The target is a DUF1801 domain-containing protein from Bacteroidota.

Target sequence: MLNAVDSFYFKQPEPNQSCLLALRDFILQQDTRITESLKWGTPCFSFRNRMFCFLALTKAPQVPYLLLVEGHRIEHPLLEVGTRKRMKSLTIDPTQDLPFAPIQDILDATLHLYQSGQIKSK

Starting nanobody, numbered sequentially along the chain: QWQLVESGGGLVQAGGSLRLSCTASGFTGRIILMGWYRQTAGNEREWVALIFSNGNSGYADSVKGRFTISRDNAKNTVYLQMNSLKPEDTAVYYCTALNIPSRSRARKYWGQGTPVTVSS

Here is the predicted structure of the unmutated complex.
């Protein structure tokens, strides 16, 4: 049975589909308490019912990016603010090796906010 | 050297059943998902069923309720139980695996295909 979240991934063309699926798997590996849902048409990852990250696509060209909900609390050279006040993004080139070292650093920093209780669970 | 070896295809009458299997070997790194696509002459490969390493699965609407995908993680083998087969299920069935070798780009790998013919 295909749920709405899986439908998002499976309808993406390559190379985006494989990239997004790899990022999904990597995010879910970080903590068994992470859950995934579809919010505003895009995959959203939560820790104890608090959203921490989205996987999304830019518009033209469509390129994967991570969107960090508490980005304003995280500093990293590769995080982009754009016009956002709270969130920050990391664009991922799906045609290159995944930058797992910086992704890991960013996920550690953002999840720590939730795991330590700085961001209270629901 | 990686391999995806399919088996179980053949000729069957409409309403019949077949069980496909695919064994992955020689991959380094994590196999994130395995599954099945199919292709008819002159058309692109189309998704049939996929299964993630955690057991979550998904099916194309055209096969939902008739096909069941399963995985033996110890053997890196996936199975496709195909029941209530229809002539429109006639295709070459390809096993696929999505693999991330040693923190490189995730890539889909493909088997050589196993033909399935469903006669009316």
């Amino acid at each position: 049975m295909l749920n709405a979240v899986d439908s998002f991934y499976f309808k993406q063309p390559e190379p985006n589909q494989s990239c997004l699926l790899a990022l999904r798997d990597f995010i879910l590996q970080q903590d068994t308490r992470i859950t995934e849902s579809l919010k505003w048409g895009t995959p959203c990852f939560s820790f104890r019912n608090r959203m921490f990250c989205f996987l999304a696509l830019t518009k033209a060209p469509q390129v994967p990016y991570l969107l960090l909900v508490e980005g304003h609390r995280i500093e990293h050279p590769l995080l982009e603010v754009g016009t956002r006040k709270r969130m920050k993004s990391l664009t991922i080139d799906p045609t290159q090796d995944l930058p797992f070292a910086p992704i890991q650093d960013i996920l550690d920093a953002t999840l720590h906010l939730y795991q330590s209780g700085q961001i209270k669970s629901k | 050297q990686w391999q995806l070896v399919e088996s179980g295809g053949g000729l069957v009458q409409a309403g019949g059943s077949l069980r496909l299997s695919c064994t992955a070997s020689g991959f380094t790194g994590r196999i994130i998902l395995m599954g099945w696509y199919r292709q008819t002459a002159g058309n692109e490969r189309e998704w049939v069923a996929l299964i993630f390493s955690n057991g979550n699965s998904g099916y194309a609407d055209s096969v939902k309720g008739r096909f069941t995908i399963s995985r033996d993680n110890a053997k890196n083998t996936v199975y496709l139980q195909m029941n209530s087969l229809k002539p429109e299920d006639t295709a070459v069935y390809y096993c696929t695996a999505l693999n991330i070798p040693s923190r490189s780009r995730a890539r889909k790998y493909w088997g050589q295909g196993t033909p399935v013919t469903v006669s009316s």

All structures and outcomes here are computed, so they describe predicted interface quality and rest on no experiment.

## Positions 32 and 107

What does Ile32Leu + Arg107Lys do to the starting nanobody?

The pair is predicted to be beneficial and becomes the best design so far. In CDR1, Ile32 lies against the target's Ala22 and Asp25, and leucine, which branches farther from the backbone, also reaches target Leu21. Position 107 in CDR3 has no lasting contact with either side chain. Elsewhere, binder Ser104 gains a hydrogen bond to target Asp97, and binder Lys108 settles against target Glu14. Better hydrophobic packing may contribute, but neither edit is tested alone.

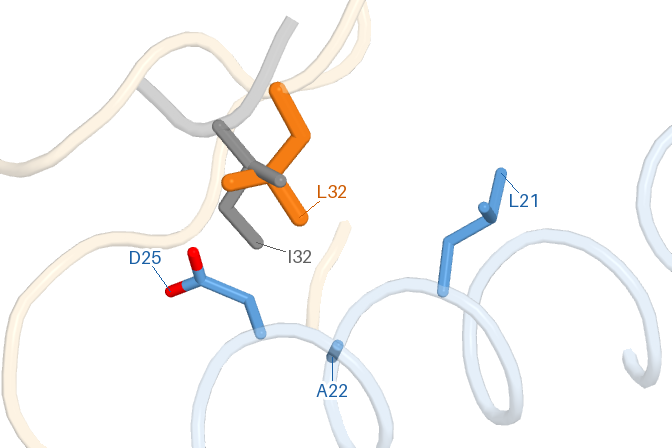
Ile32Leu, with the old side chain in gray, the new one in orange, and target Leu21, Ala22 and Asp25 in blue. In every panel, a dashed line is a polar contact in that particular model; the discussion ignores those that don't recur across predictions.

## Position 56

How does Asn56Gly in CDR2 fare?

Computed binding goes down sharply, and the edit is set aside. Asn56 donates a hydrogen bond to the target's Asp6, whereas the glycine variant cannot be placed reliably on the target. Glycine removes the amide and frees the backbone, either of which may unsettle the loop in this sequence context.

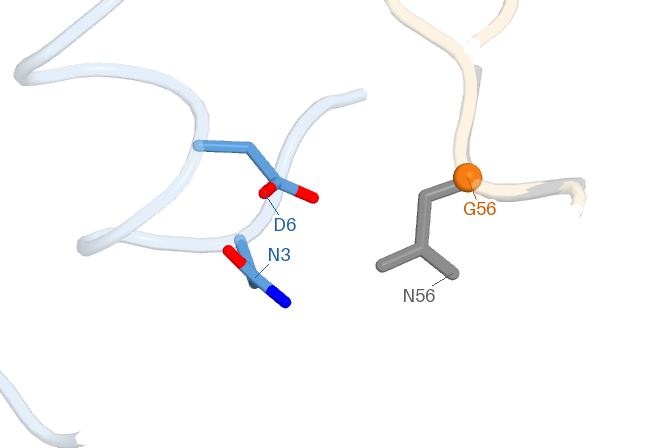
Asn56Gly, laid onto the earlier design's pose, beside target Asn3 and Asp6.

## Positions 57 and 58

What happens with Ser57Gln + Gly58Trp?

This variant is predicted to be strongly deleterious and is dropped. Both small CDR2 residues only graze the target's Met1 and Leu2, and enlarging them leaves no dependable binding pose. There may be too little room, or the backbone may need glycine at 58, but the two edits cannot be judged separately.

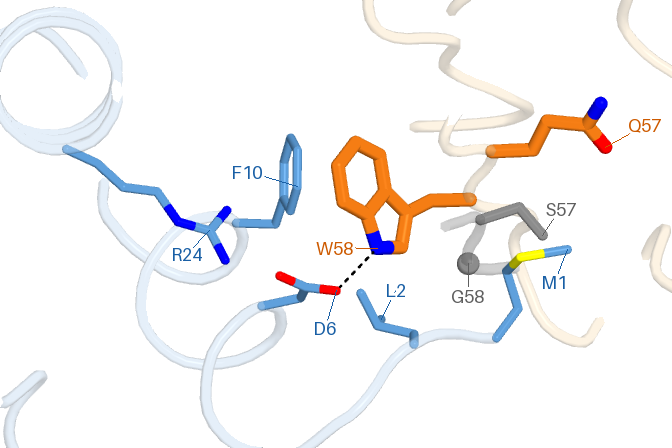
Ser57Gln + Gly58Trp with target Met1, Leu2, Asp6, Phe10 and Arg24.

## Positions 103 and 108

What is the effect of Arg103Ser + Lys108Gln in CDR3?

The variant is far inferior by the score, so neither edit is kept. Arg103 only brushes the target's Asp97 and Phe100, but Lys108 rests on target Glu14, forms a salt bridge with it and hydrogen-bonds to target Gln17. With both positive charges gone, the pose becomes uncertain. Neutral glutamine cannot form that salt bridge, a plausible cause that this pair does not isolate.

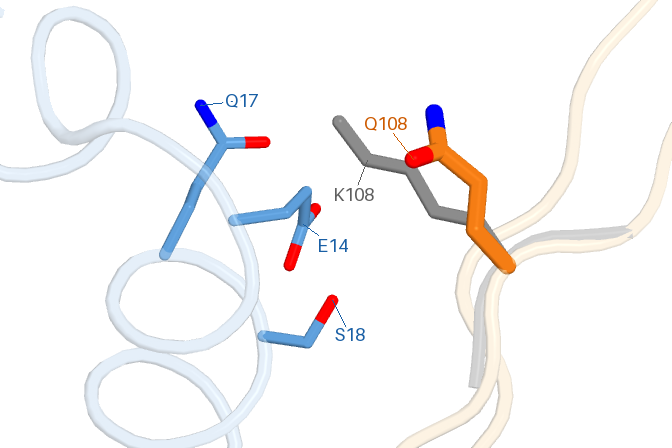
Lys108Gln, overlaid on the earlier design's pose, with target Glu14, Gln17 and Ser18.

## Positions 52 and 56

What comes of Phe52Leu + Asn56Gly?

Together they are predicted to improve binding, and both are carried forward. In CDR2, Phe52 contacts the target's Asp6 and Leu21, while Leu52 contacts its Asp6 and Phe10. Gly56 gives up the hydrogen bond to Asp6 and only skims those same target residues. Binder Leu33 now meets Phe10 too.

Since Asn56Gly alone is strongly unfavorable in the same design, Phe52Leu accounts for the reversal, perhaps by letting aliphatic side chains gather around the target's aromatic ring. Whether glycine adds anything beside Leu52 is untested.

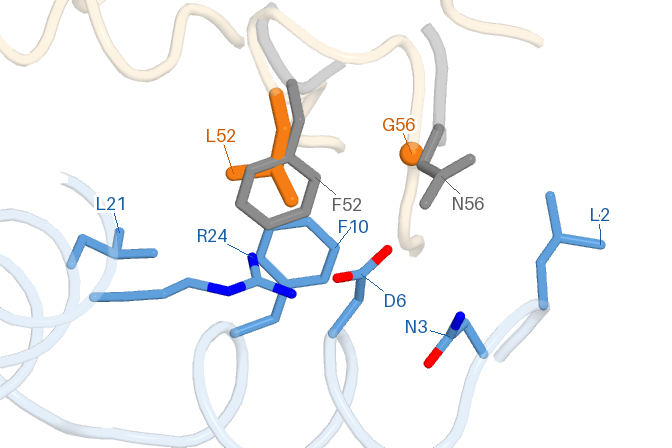
Phe52Leu + Asn56Gly among target Leu2, Asn3, Asp6, Phe10, Leu21 and Arg24.

## Position 30

How does the design respond to Arg30Ser in CDR1?

The edit is computed to be highly unfavorable, and arginine stays. Arg30 forms a salt bridge with Asp25 on a target helix, while serine makes no stable contact. Serine is short and uncharged, so the result suggests that this acidic site needs a positive partner with enough reach.

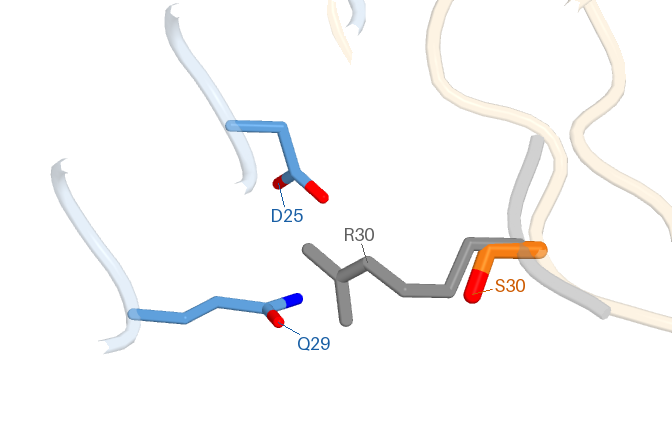
Arg30Ser with target Asp25 and Gln29.

## Position 103

What does Arg103His change?

It is predicted to impair binding and is not adopted. This CDR3 arginine lightly touches the target's Asp97 and Phe100, and histidine retains only the faint contact with Asp97. Such marginal contacts do not clearly explain the decline.

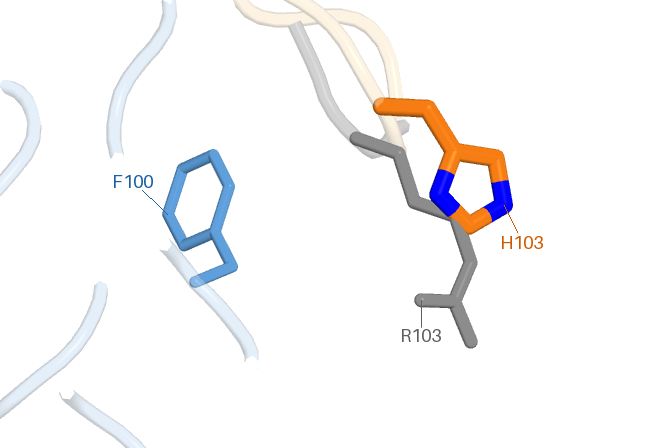
Arg103His beside target Phe100.

## Positions 32 and 57

Where does Leu32Arg + Ser57Lys lead?

Computed binding goes down steeply, leaving the best design so far unchanged. Leu32 in CDR1 sits against the target's Asp25, and Ser57 in CDR2 is in slight contact with its Leu2 and Phe10. The variant has no trustworthy pose. Although arginine could in principle pair with Asp25, both edits put long, charged side chains near hydrophobic surface, where shedding water may be costly. Either could be responsible.

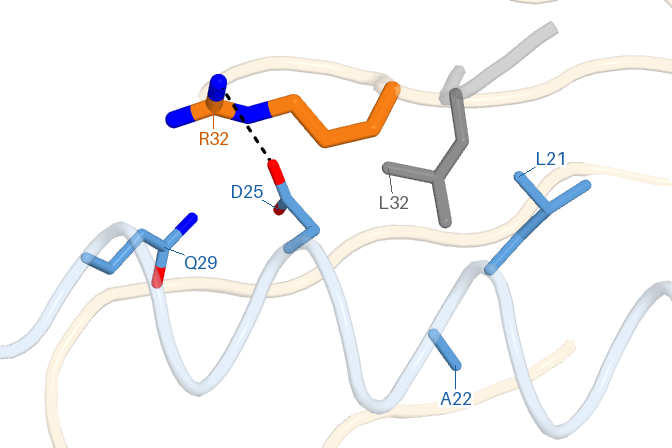
Leu32Arg with target Leu21, Ala22, Asp25 and Gln29.

## Position 101

What follows from Pro101Ile in CDR3?

The variant is superior by the score and becomes the best design so far. Neither residue holds a steady contact with the target, so the differences appear elsewhere. Binder Tyr37 gains a hydrogen bond to target Gln17, binder Trp47 meets target Lys11, and binder Arg103 meets target Phe26. Meanwhile, binder Leu52 leaves target Asp6, and binder Arg105 loses its contact with target Gln96 and its backbone hydrogen bond to target Asp97. Proline restricts the backbone, so replacing it may let the loop and the wider interface settle differently.

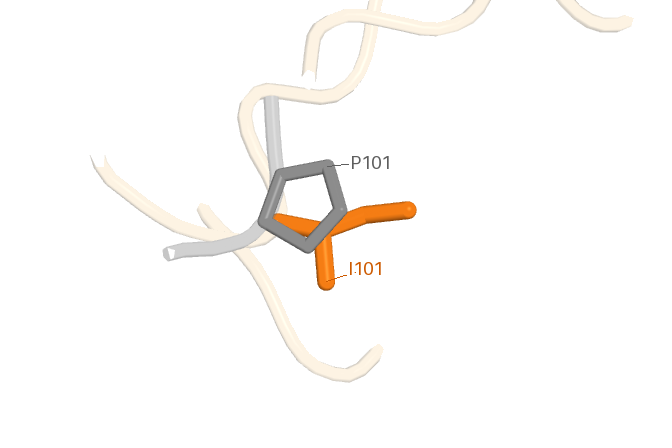
Pro101Ile, with no target residue close enough to be drawn.

## Positions 101 and 104

How does Ile101Pro + Ser104Gly compare with the best design so far?

It is predicted to be deleterious, so Ile101 and Ser104 remain in CDR3. Glycine preserves serine's backbone hydrogen bond with the target's Leu98 but loses the packing against target Phe100, which Pro101 only grazes. The contacts just gained by binder Tyr37, Trp47 and Arg103 disappear. In exchange, binder Ile100 reaches target Asp25, and binder Arg105 hydrogen-bonds to the backbone of target Thr95. The pattern fits proline undoing the previous gain, though glycine may contribute.

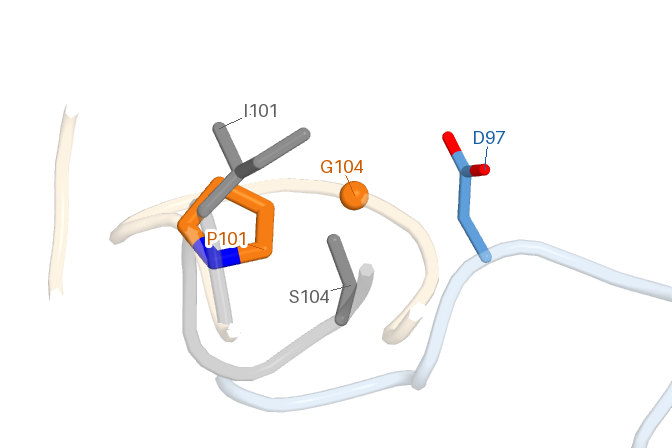
Ile101Pro + Ser104Gly with target Asp97, the old binder laid onto the new pose.

## Position 108

What is the result of Lys108Asn?

It is predicted to impair binding severely and is discarded. Lysine supplies CDR3 with a salt bridge to the target's Glu14 and a hydrogen bond to its Gln17, and with asparagine no convincing pose emerges. As a single edit, this shows that the position matters in its own right. The short, neutral amide probably lacks both the reach and the charge for this site.

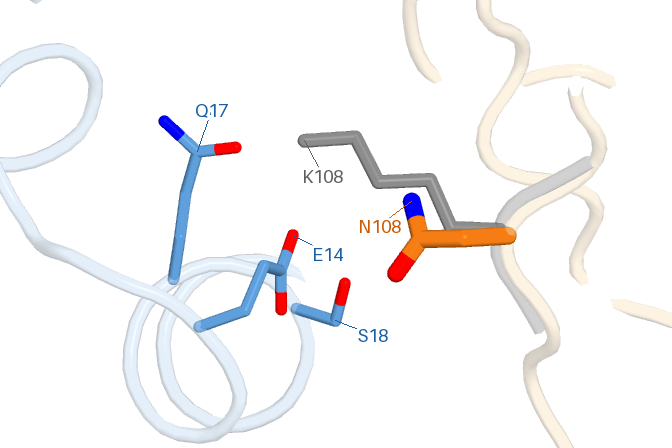
Lys108Asn, placed on the earlier design's pose, with target Glu14, Gln17 and Ser18.

## Position 98

What does Leu98Glu do in the binder's CDR3?

It is computed to be very unfavorable, and leucine is retained. Binder Leu98 nestles against Ser18 and Leu21 on a target helix, while the glutamate variant cannot be positioned with confidence. The likely difficulty is burying a carboxylate against a hydrophobic side chain, possibly with added repulsion from target Glu14.

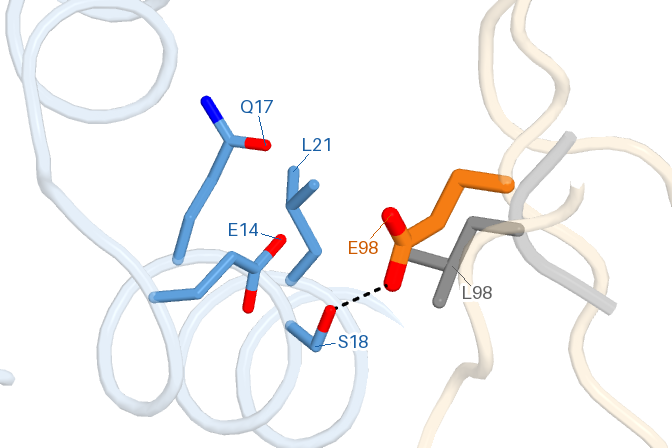
Leu98Glu with target Glu14, Gln17, Ser18 and Leu21.

## Position 104

How does Ser104Ile turn out?

Computed binding goes up, and the edit joins the best design so far. In CDR3, Ser104 lies against the target's Phe100 and shares a backbone hydrogen bond with the target's Leu98. Isoleucine keeps only a light touch on Phe100, and binder Arg105 loses a salt bridge with target Asp97. These losses do not explain the improvement. The branched side chain might favor a useful loop shape, but that is conjecture.

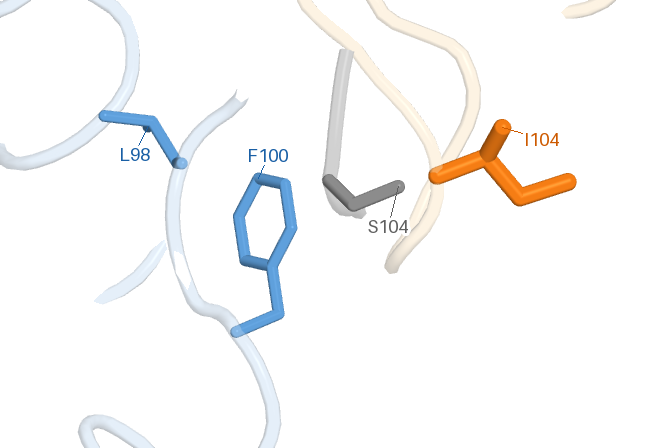
Ser104Ile beside target Leu98 and Phe100.

## Position 50

What about Leu50Tyr in CDR2?

This variant is much inferior by the score and is not carried forward. Tyrosine keeps leucine's contact with the target's Phe10 and adds packing and a hydrogen bond with its Gln17. Binder Leu52 regains target Asp6, but binder Leu32 loses target Leu21. The larger ring may shift the nanobody away from a better hydrophobic fit, a cost that a new hydrogen bond need not repay.

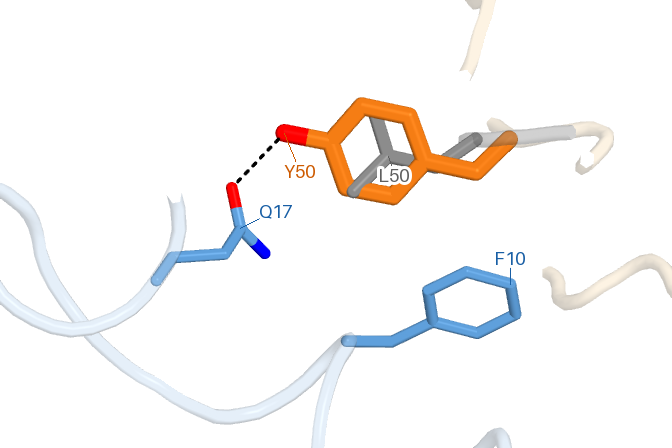
Leu50Tyr with target Phe10 and Gln17.

## Position 108 again

Which way does Lys108Arg move the prediction?

It is predicted to be beneficial and is kept. Arginine preserves this CDR3 position's packing and salt bridge with the target's Glu14 and its hydrogen bond to target Gln17, then adds a hydrogen bond to target Ser18. Unlike the neutral amides tried here, it retains the positive charge, and its broad guanidinium group probably serves these neighboring polar residues better than lysine's amine.

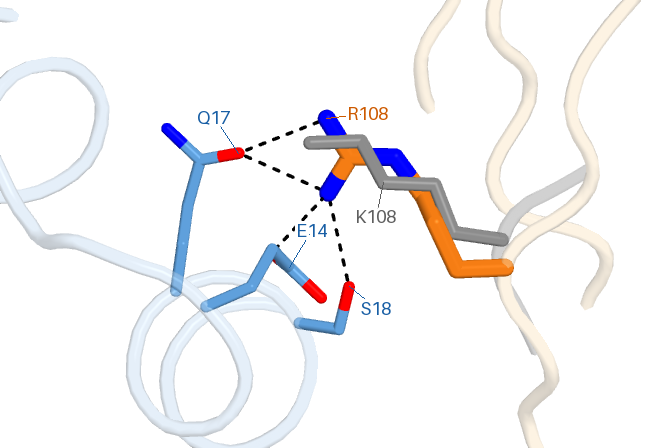
Lys108Arg with target Glu14, Gln17 and Ser18.

## Position 103 again

What difference does Arg103Ala make?

It is predicted to be about neutral, and the best design so far keeps arginine. By now Arg103 lies against the target's Phe26 and hydrogen-bonds to its Gln104. Alanine loses that bond but contacts both Phe26 and Phe100 of the target. The nonpolar contact may offset the loss, and a charge appears unnecessary at this point in CDR3.

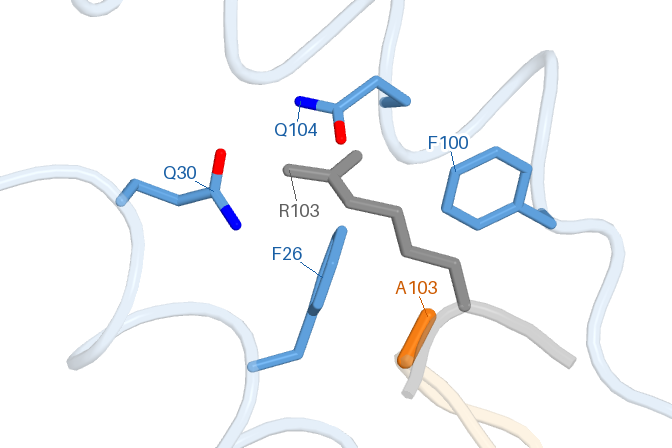
Arg103Ala among target Phe26, Gln30, Phe100 and Gln104.

## The overall best design

Which design comes out on top?

It carries Ile32Leu + Phe52Leu + Asn56Gly + Pro101Ile + Ser104Ile + Arg107Lys + Lys108Arg. It is far superior to the starting nanobody by the score, and its interface is predicted with confidence.

Its sequence is: QWQLVESGGGLVQAGGSLRLSCTASGFTGRILLMGWYRQTAGNEREWVALILSNGGSGYADSVKGRFTISRDNAKNTVYLQMNSLKPEDTAVYYCTALNIISRIRAKRYWGQGTPVTVSS

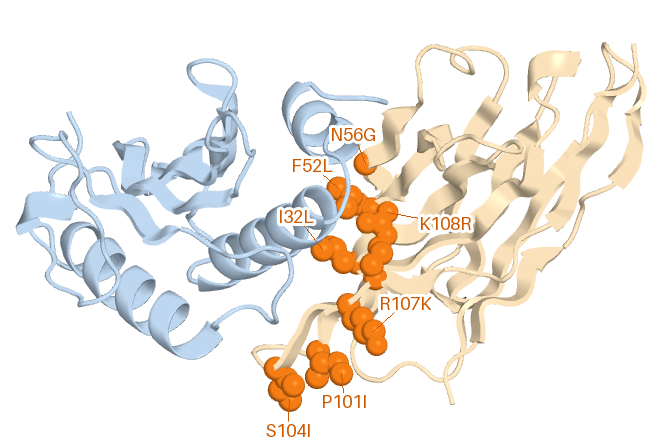
The whole final complex, with the target in pale blue, the binder in pale orange, and side chains that differ from the start as orange spheres.

## What the predictions favor

What does this target want from a binder?

The predictions favor a hydrophobic center flanked by positive charges. Binder leucines at 32, 33, 50, 52 and 98, together with Trp47 and Ile100, cover the target's helical surface around Phe10, Leu21 and Ala22. Binder Arg30 pairs with target Asp25, and binder position 108 pairs with target Glu14, with arginine preferred to lysine. Binder Tyr37 adds a framework hydrogen bond to target Gln17.

In the binder's CDR3, isoleucine is favored at 101 and 104 despite little direct contact, and 103 accepts arginine or alanine, though histidine fares worse than arginine. The predictions argue against neutral replacements at 30 or 108, a negative charge at 98, tyrosine at 50, and glycine at 56 while Phe52 remains. They also disfavor the larger side chains tried at 32, 57 and 58, although those appear only in paired edits.